Designing a minibinder for a Brevundimonas TfoX N-terminal domain-containing protein

Target sequence: MAWDPDFGDWVQDHLSGLGRFEIKRMFGGAGALKGGAMFAILSSDTIWLKADDALAAEMAEEGSVRFEYGPPEKRRTLPYWSVPSAAMDDPEQALEWARRAVEVAFRPKPPRKRSSRP

Starting binder sequence: MTIAELLDKAEKIGRERLKEEKGLSKDKVTEILLDIAEDIFKESGMEDKFDDFADVLFAFGYNFN

Modelled complex:
Amino acid sequence: MAWDPDFGDWVQDHLSGLGRFEIKRMFGGAGALKGGAMFAILSSDTIWLKADDALAAEMAEEGSVRFEYGPPEKRRTLPYWSVPSAAMDDPEQALEWARRAVEVAFRPKPPRKRSSRP
Amino acid sequence: MTIAELLDKAEKIGRERLKEEKGLSKDKVTEILLDIAEDIFKESGMEDKFDDFADVLFAFGYNFN
Repeated sequence: MAWDPDFGDWVQDHLSGLGRFEIKRMFGGAGALKGGAMFAILSSDTIWLKADDALAAEMAEEGSVRFEYGPPEKRRTLPYWSVPSAAMDDPEQALEWARRAVEVAFRPKPPRKRSSRP
Repeated sequence: MTIAELLDKAEKIGRERLKEEKGLSKDKVTEILLDIAEDIFKESGMEDKFDDFADVLFAFGYNFN
């Protein structure tokens, strides 16, 4: 099972300082949506925050890694980064990172240069 | 319909469709699920929002169960 509802309940509480947001199943995992914009994905008991290049660089300095999937010979990524481990133990730290991810999620996306399919 | 409702609909239809499919590769499974989700977004007039979810839906279809 790729999705655990108990983890979703935990995340809802851990990030409750964001105010209202929804956790919705999305096939093999879940997405966290605020105002219709997806700011995080939930997979492997980890919160993966949507990040632009600047936020991702700061998260990487704190040990965050980019979400990867697929077999080694066809490795794929998403622009979502693991929340720093200290934030998993501290809701106020998690909230600070998550607020920035929400801001990224609300920015207009540039048009795709390729089809919406990988 | 809201985006949350579209995602719920895609999940339900995807699960029912795959009950009838056997032996498919993970790539093929996620392609089928993505086609379903895209059609649902288009039917609701929200095709411009689909790109916001497509890469994640594809990734999560890869581990769909």

The site combines target strand residues, including Lys24, Arg25, Met26, Leu33, Met38, Ile41 and Tyr80, with loop residues such as Phe27, Gly28, Tyr69 and Arg76. The 65-residue, three-helix binder meets it mostly through its first and third helices. Every structure and binding outcome here comes from computation rather than experiment. Substitutions are always in the binder, and each mutant is built on and compared with the running best, initially the starting design.

1. Which bin does Leu33 to Tyr belong in: stronger binder, weaker binder or no change? Weaker, by prediction. Both side chains reach from the second helix to target Phe27, but with tyrosine, binder Leu57 loses Phe27 and binder Phe60 loses target Ser43. The larger ring may unsettle neighboring packing. Leucine stays.

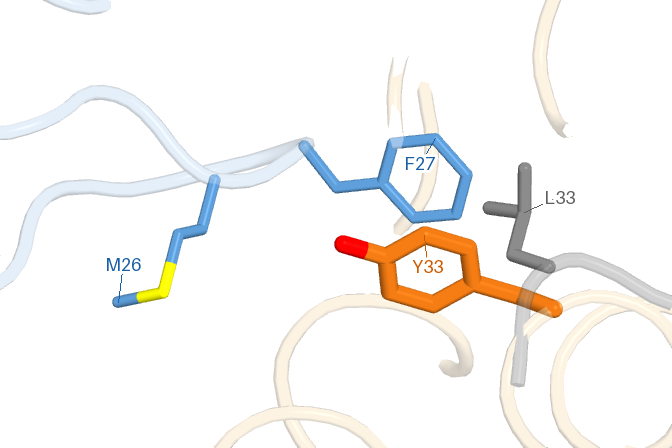
Binder Leu33 to Tyr near target Met26 and Phe27, with the old side chain gray, the new one orange and target residues blue. These views use one predicted model apiece and draw its polar contacts as dashes; the text goes by what most predictions agree on, which may be fewer bonds.

2. Is the joint effect of Phe58 to Arg and Phe64 to Tyr on affinity positive, negative or null? Positive, as modelled. Arg58, in the third helix, gives up packing against target Tyr69, Arg76 and Pro118 and sits near the like charge of Arg76, while Tyr64, in the tail, keeps target Phe27. Binder Leu7 and Asp8 gain packing on target Leu33 and Lys24, but binder Asp27 loses two salt bridges. These mixed changes do not explain the gain, and neither substitution can be credited alone. Both enter the running best.

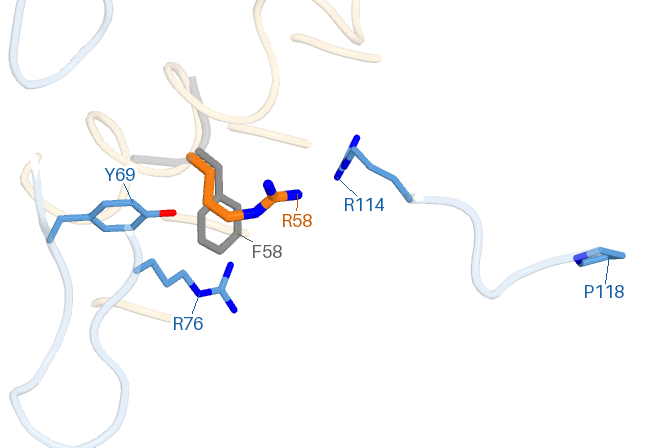
Binder Phe58 to Arg, with target Tyr69, Arg76, Arg114 and Pro118.

3. Does Arg15 to Ile push affinity up or down? Neither direction, the prediction suggests. In the first helix, arginine donates a hydrogen bond to the backbone of target Phe27 but lies near positively charged target Arg25. Isoleucine makes no lasting contact, so losing the bond and relieving the repulsion may roughly cancel. Arginine is kept.

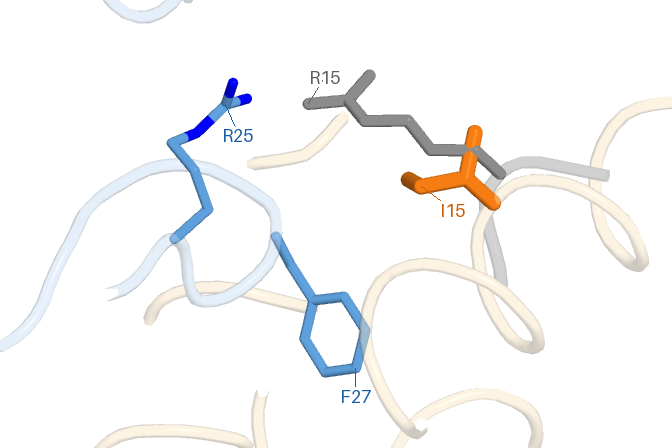
Binder Arg15 to Ile beside target Arg25 and Phe27.

4. Does Leu33 to Asn give a stronger binder, a weaker one or no change? A much weaker one is predicted. Asparagine still touches target Phe27, but its polar amide is probably a poor partner for the ring. As with tyrosine here, binder Phe60 loses target Ser43, suggesting that leucine's shape and nonpolar character both matter. The mutant is dropped.

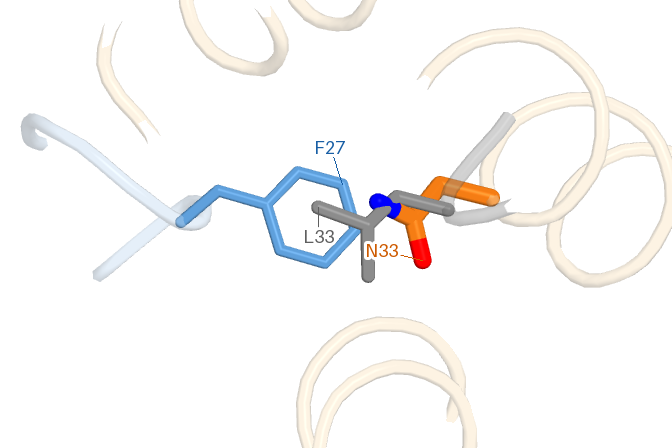
Binder Leu33 to Asn next to target Phe27.

5. Is the effect of Asp52 to Trp positive, negative or null? Strongly negative for computed affinity. This third-helix aspartate only grazes target Met38 and Lys109, whereas tryptophan lies against target Leu33 and Met38. Meanwhile binder Leu7 loses target Leu33, and binder Asp8 loses its packing and salt bridge with target Lys24. The bulky ring seems to gain its place at the first helix's expense. Aspartate stays.

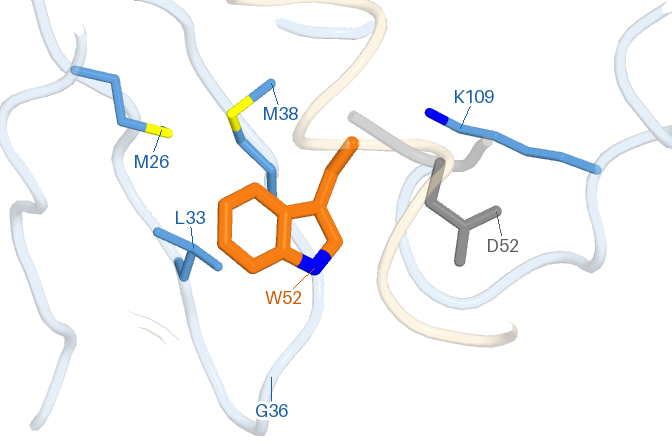
Binder Asp52 to Trp among target Met26, Leu33, Gly36, Met38 and Lys109.

6. Which way do Leu7 to Met and Arg15 to Lys together move affinity? Far down, in the model. In the first helix, Met7 keeps target Met26 but trades target Leu33 for Met38, and Lys15 only brushes target Phe27, without arginine's hydrogen bond. Binder Phe60 also loses its packing and backbone hydrogen bond with target Gly28. That may be costly, though the blame cannot be divided between the substitutions. Neither is kept.

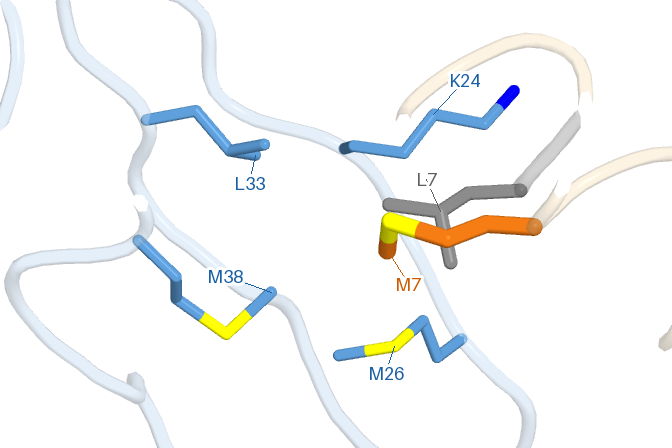
Binder Leu7 to Met, with target Lys24, Met26, Leu33 and Met38.

7. Where does Ala4 to Leu fall: stronger, weaker or unchanged? Stronger, according to the prediction. Near the start of the first helix, alanine reaches only target Lys24, while leucine also reaches target Glu22 and Leu33. Even charged residues have nonpolar stems, and the longer side chain plausibly covers more of this strand surface. Leu4 joins the running best.

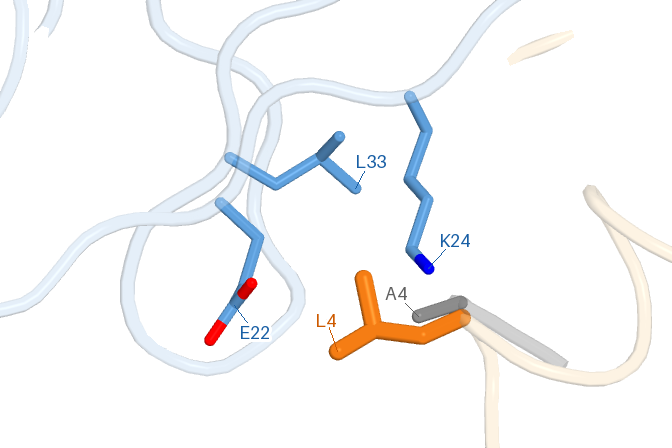
Binder Ala4 to Leu against target Glu22, Lys24 and Leu33.

8. Is Glu11 to Ile positive, negative or null for affinity? Sharply negative, as computed. From the first helix, glutamate forms a salt bridge with target Arg25 and a hydrogen bond to the backbone of target Phe27. Isoleucine rests on target Met26 and Phe27 but can make neither bond, and binder Phe60 loses its backbone bond to target Gly28. Nonpolar contact appears to be a poor replacement for this polar anchor. Glutamate stays.

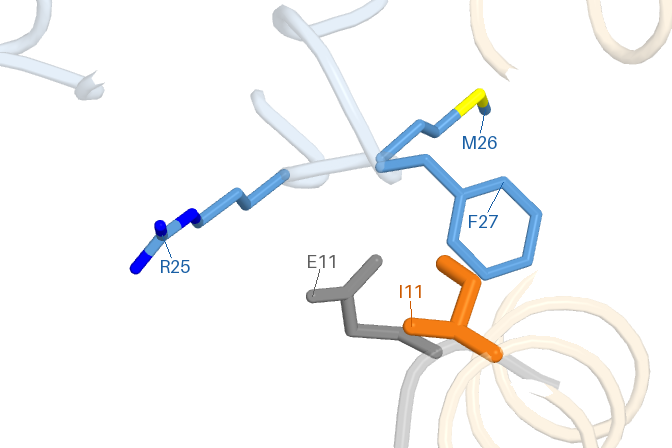
Binder Glu11 to Ile beside target Arg25, Met26 and Phe27.

9. Do Ala59 to Glu and Phe60 to Leu send affinity up or down? Predicted affinity falls steeply. Before the change, these third-helix neighbors fit closely: Ala59 against target Tyr69 and Leu78, and Phe60 against target Met26, Gly28, Gly29, Ala30, Ile41 and Ser43. The mutant cannot be placed reliably on the target, so its contacts are unknown. A charge in alanine's nonpolar spot, the loss of the ring, or both could be responsible. The pair is discarded.

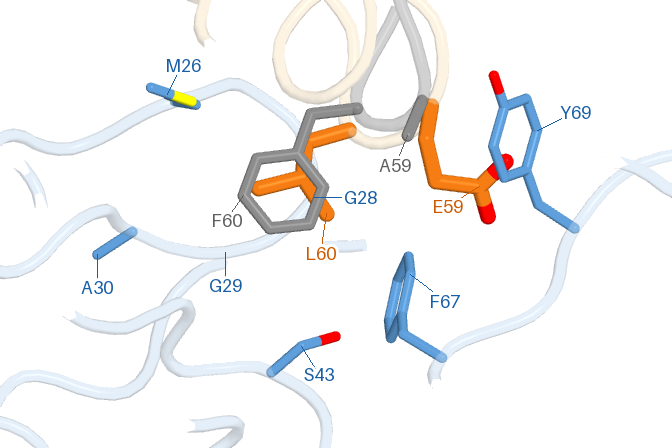
Binder Phe60 to Leu and Ala59 to Glu, with target Met26, Gly28, Ala30, Ser43 and Tyr69.

10. Does Ile3 to Tyr make the binder stronger, weaker or no different? Much weaker, by prediction. At the tip of the first helix, isoleucine lightly touches target Leu33 and Gly36. Tyrosine leans on target Lys24 instead, and binder Leu4 and Leu7 both lose target Leu33. The ring may pull the helix away from that nonpolar patch. Isoleucine remains.

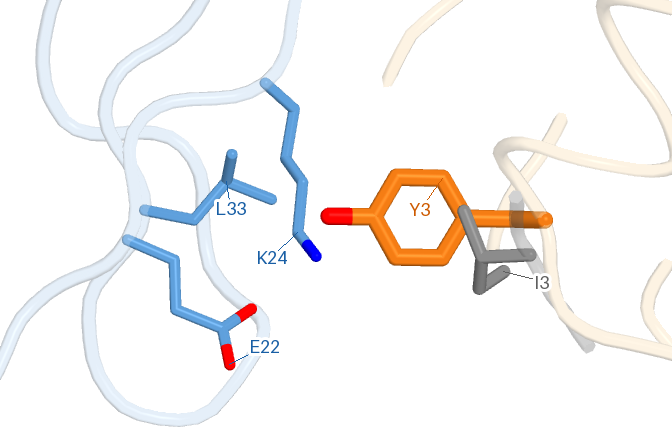
Binder Ile3 to Tyr near target Glu22, Lys24 and Leu33, with the old binder overlaid on the new pose.

11. Is the effect of Leu6 to Val positive, negative or null? Positive for modelled affinity. Neither side chain holds a contact with the target from this first-helix position, though binder Ile3 now settles against target Gly36. A small adjustment within the binder is possible, but the contacts offer little explanation. Val6 is carried into the running best.

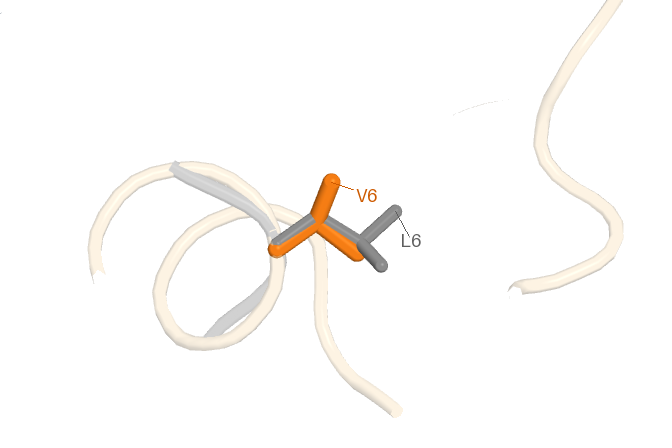
Binder Leu6 to Val, with no target residue near enough to draw.

12. Would Arg15 to Leu raise or lower affinity? It is predicted to lower it greatly. Leucine lies against target Phe27 without arginine's backbone hydrogen bond, and binder Phe60 loses its packing on target Gly28. Isoleucine also lacked that bond yet was tolerated in an earlier background, so the missing bond alone cannot explain the drop. Leucine may disturb how the target loop sits. Arginine stays.

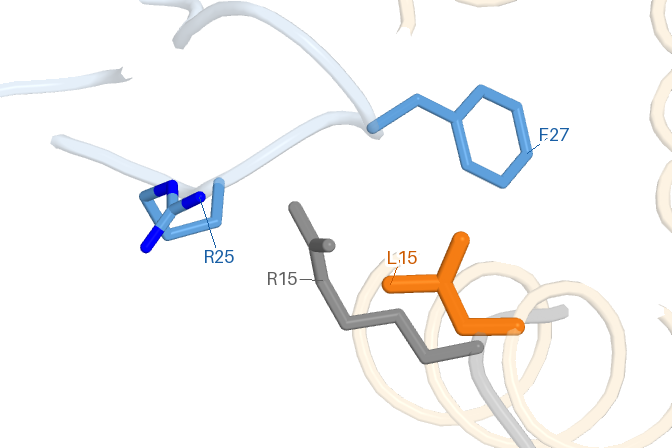
Binder Arg15 to Leu beside target Arg25 and Phe27.

13. Which bin fits Asn63 to Phe: stronger, weaker or no change? Weaker, as computed. At the end of the third helix, asparagine skims target Gly28, Phe67 and Tyr69. Phenylalanine packs against the two aromatic residues, but binder Phe60 loses target Ser43. The added ring may shift Phe60 from a more valuable fit. Asparagine is retained.

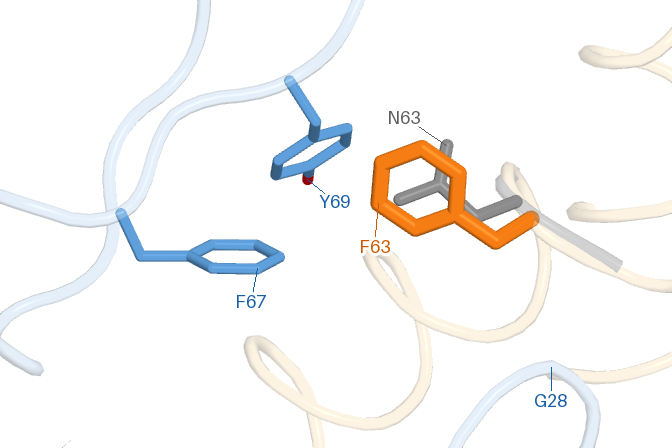
Binder Asn63 to Phe, with target Gly28, Phe67 and Tyr69.

14. Are Phe53 to Ile and Val56 to Tyr together positive, negative or null? Strongly negative, the prediction says. In the third helix, Phe53 covers target Leu33 and Met38, while Ile53 hardly reaches Met38. Tyr56 keeps valine's contacts with target Met26 and Met38 and hydrogen-bonds to the target backbone at Met26, Gly29 and Ala30, but loses target Ile41 and Tyr80. The whole binder shifts, suggesting that this redistribution of bulk fits poorly, though neither substitution is isolated. Both are dropped.

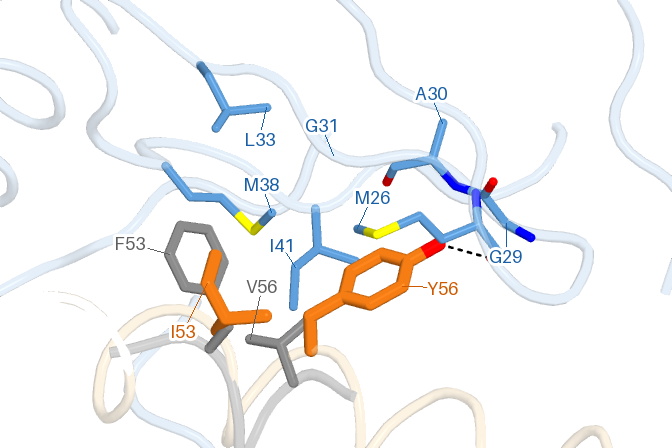
Binder Val56 to Tyr and Phe53 to Ile, with target Met26, Gly29, Ala30, Leu33, Met38 and Ile41.

15. Does Leu57 to Phe push affinity up or down? Neither, it seems from the model. Both side chains meet target Met26 and Phe27 from the third helix, and a few added contacts elsewhere bring no clear benefit. This spot apparently accepts either nonpolar shape. The running best keeps leucine.

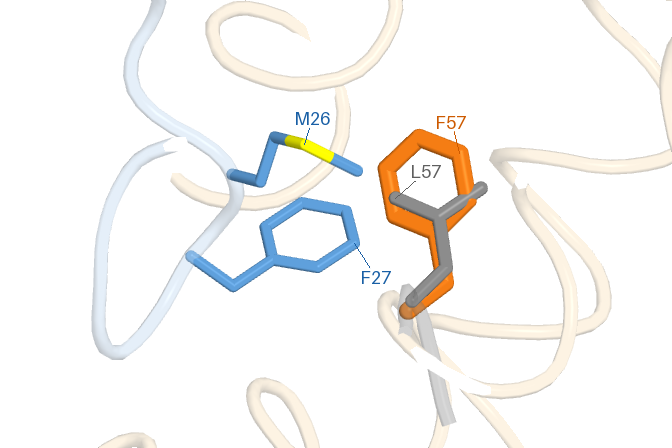
Binder Leu57 to Phe against target Met26 and Phe27.

16. Is the Val56 to Glu mutant a stronger binder, a weaker one or unchanged? About unchanged, by prediction. Glutamate loses valine's contacts with target Met26 and Ile41, keeps target Met38 and Tyr80, and adds a hydrogen bond to Tyr80. That bond may offset the lost nonpolar packing. Valine stays.

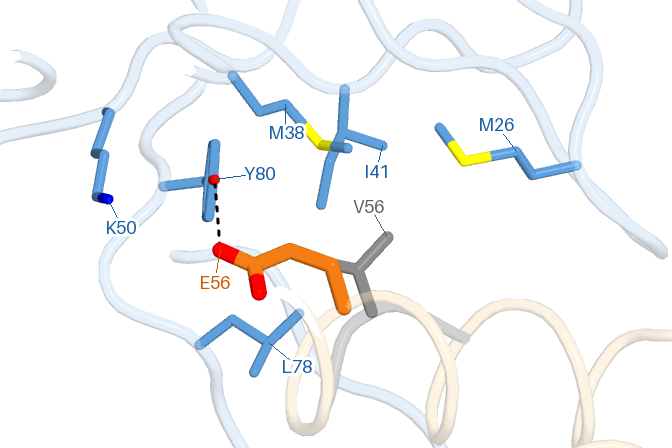
Binder Val56 to Glu among target Met26, Met38, Ile41, Lys50, Leu78 and Tyr80.

The best design overall is mutant 11, carrying Ala4 to Leu, Leu6 to Val, Phe58 to Arg and Phe64 to Tyr. It is predicted to bind far better than the start, with a confidently modelled interface.

Its sequence: MTILEVLDKAEKIGRERLKEEKGLSKDKVTEILLDIAEDIFKESGMEDKFDDFADVLRAFGYNYN

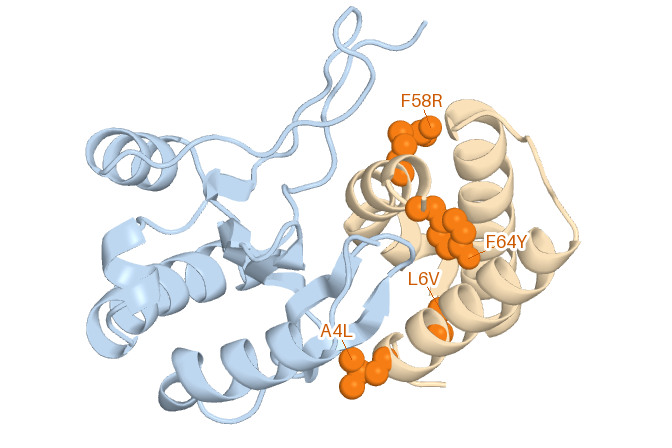
The final complex, with the target pale blue, the binder pale orange and side chains that differ from the start as orange spheres.

What does this target want from a binder? The predictions favor nonpolar cover for its strands and its Phe27 loop, with a few well-placed polar bonds. In the first helix, that means binder Leu4 and Leu7 on the strand surface, Asp8 paired with target Lys24, and Glu11 bonded to target Arg25 and the Phe27 backbone. Arginine is a sound choice at binder position 15, and leucine suits binder position 33.

In the third helix, the predictions favor keeping binder Phe53 over target Leu33 and Met38, small Ala59 by target Tyr69, and Phe60 along target Gly28 to Ala30, although these were changed only in pairs. Binder position 56 accepts valine or glutamate, and 57 leucine or phenylalanine. They argue against removing the Glu11 carboxylate, putting leucine at 15, or adding aromatic bulk at binder positions 3, 33, 52 or 63, where each new ring comes with the loss of existing contacts elsewhere.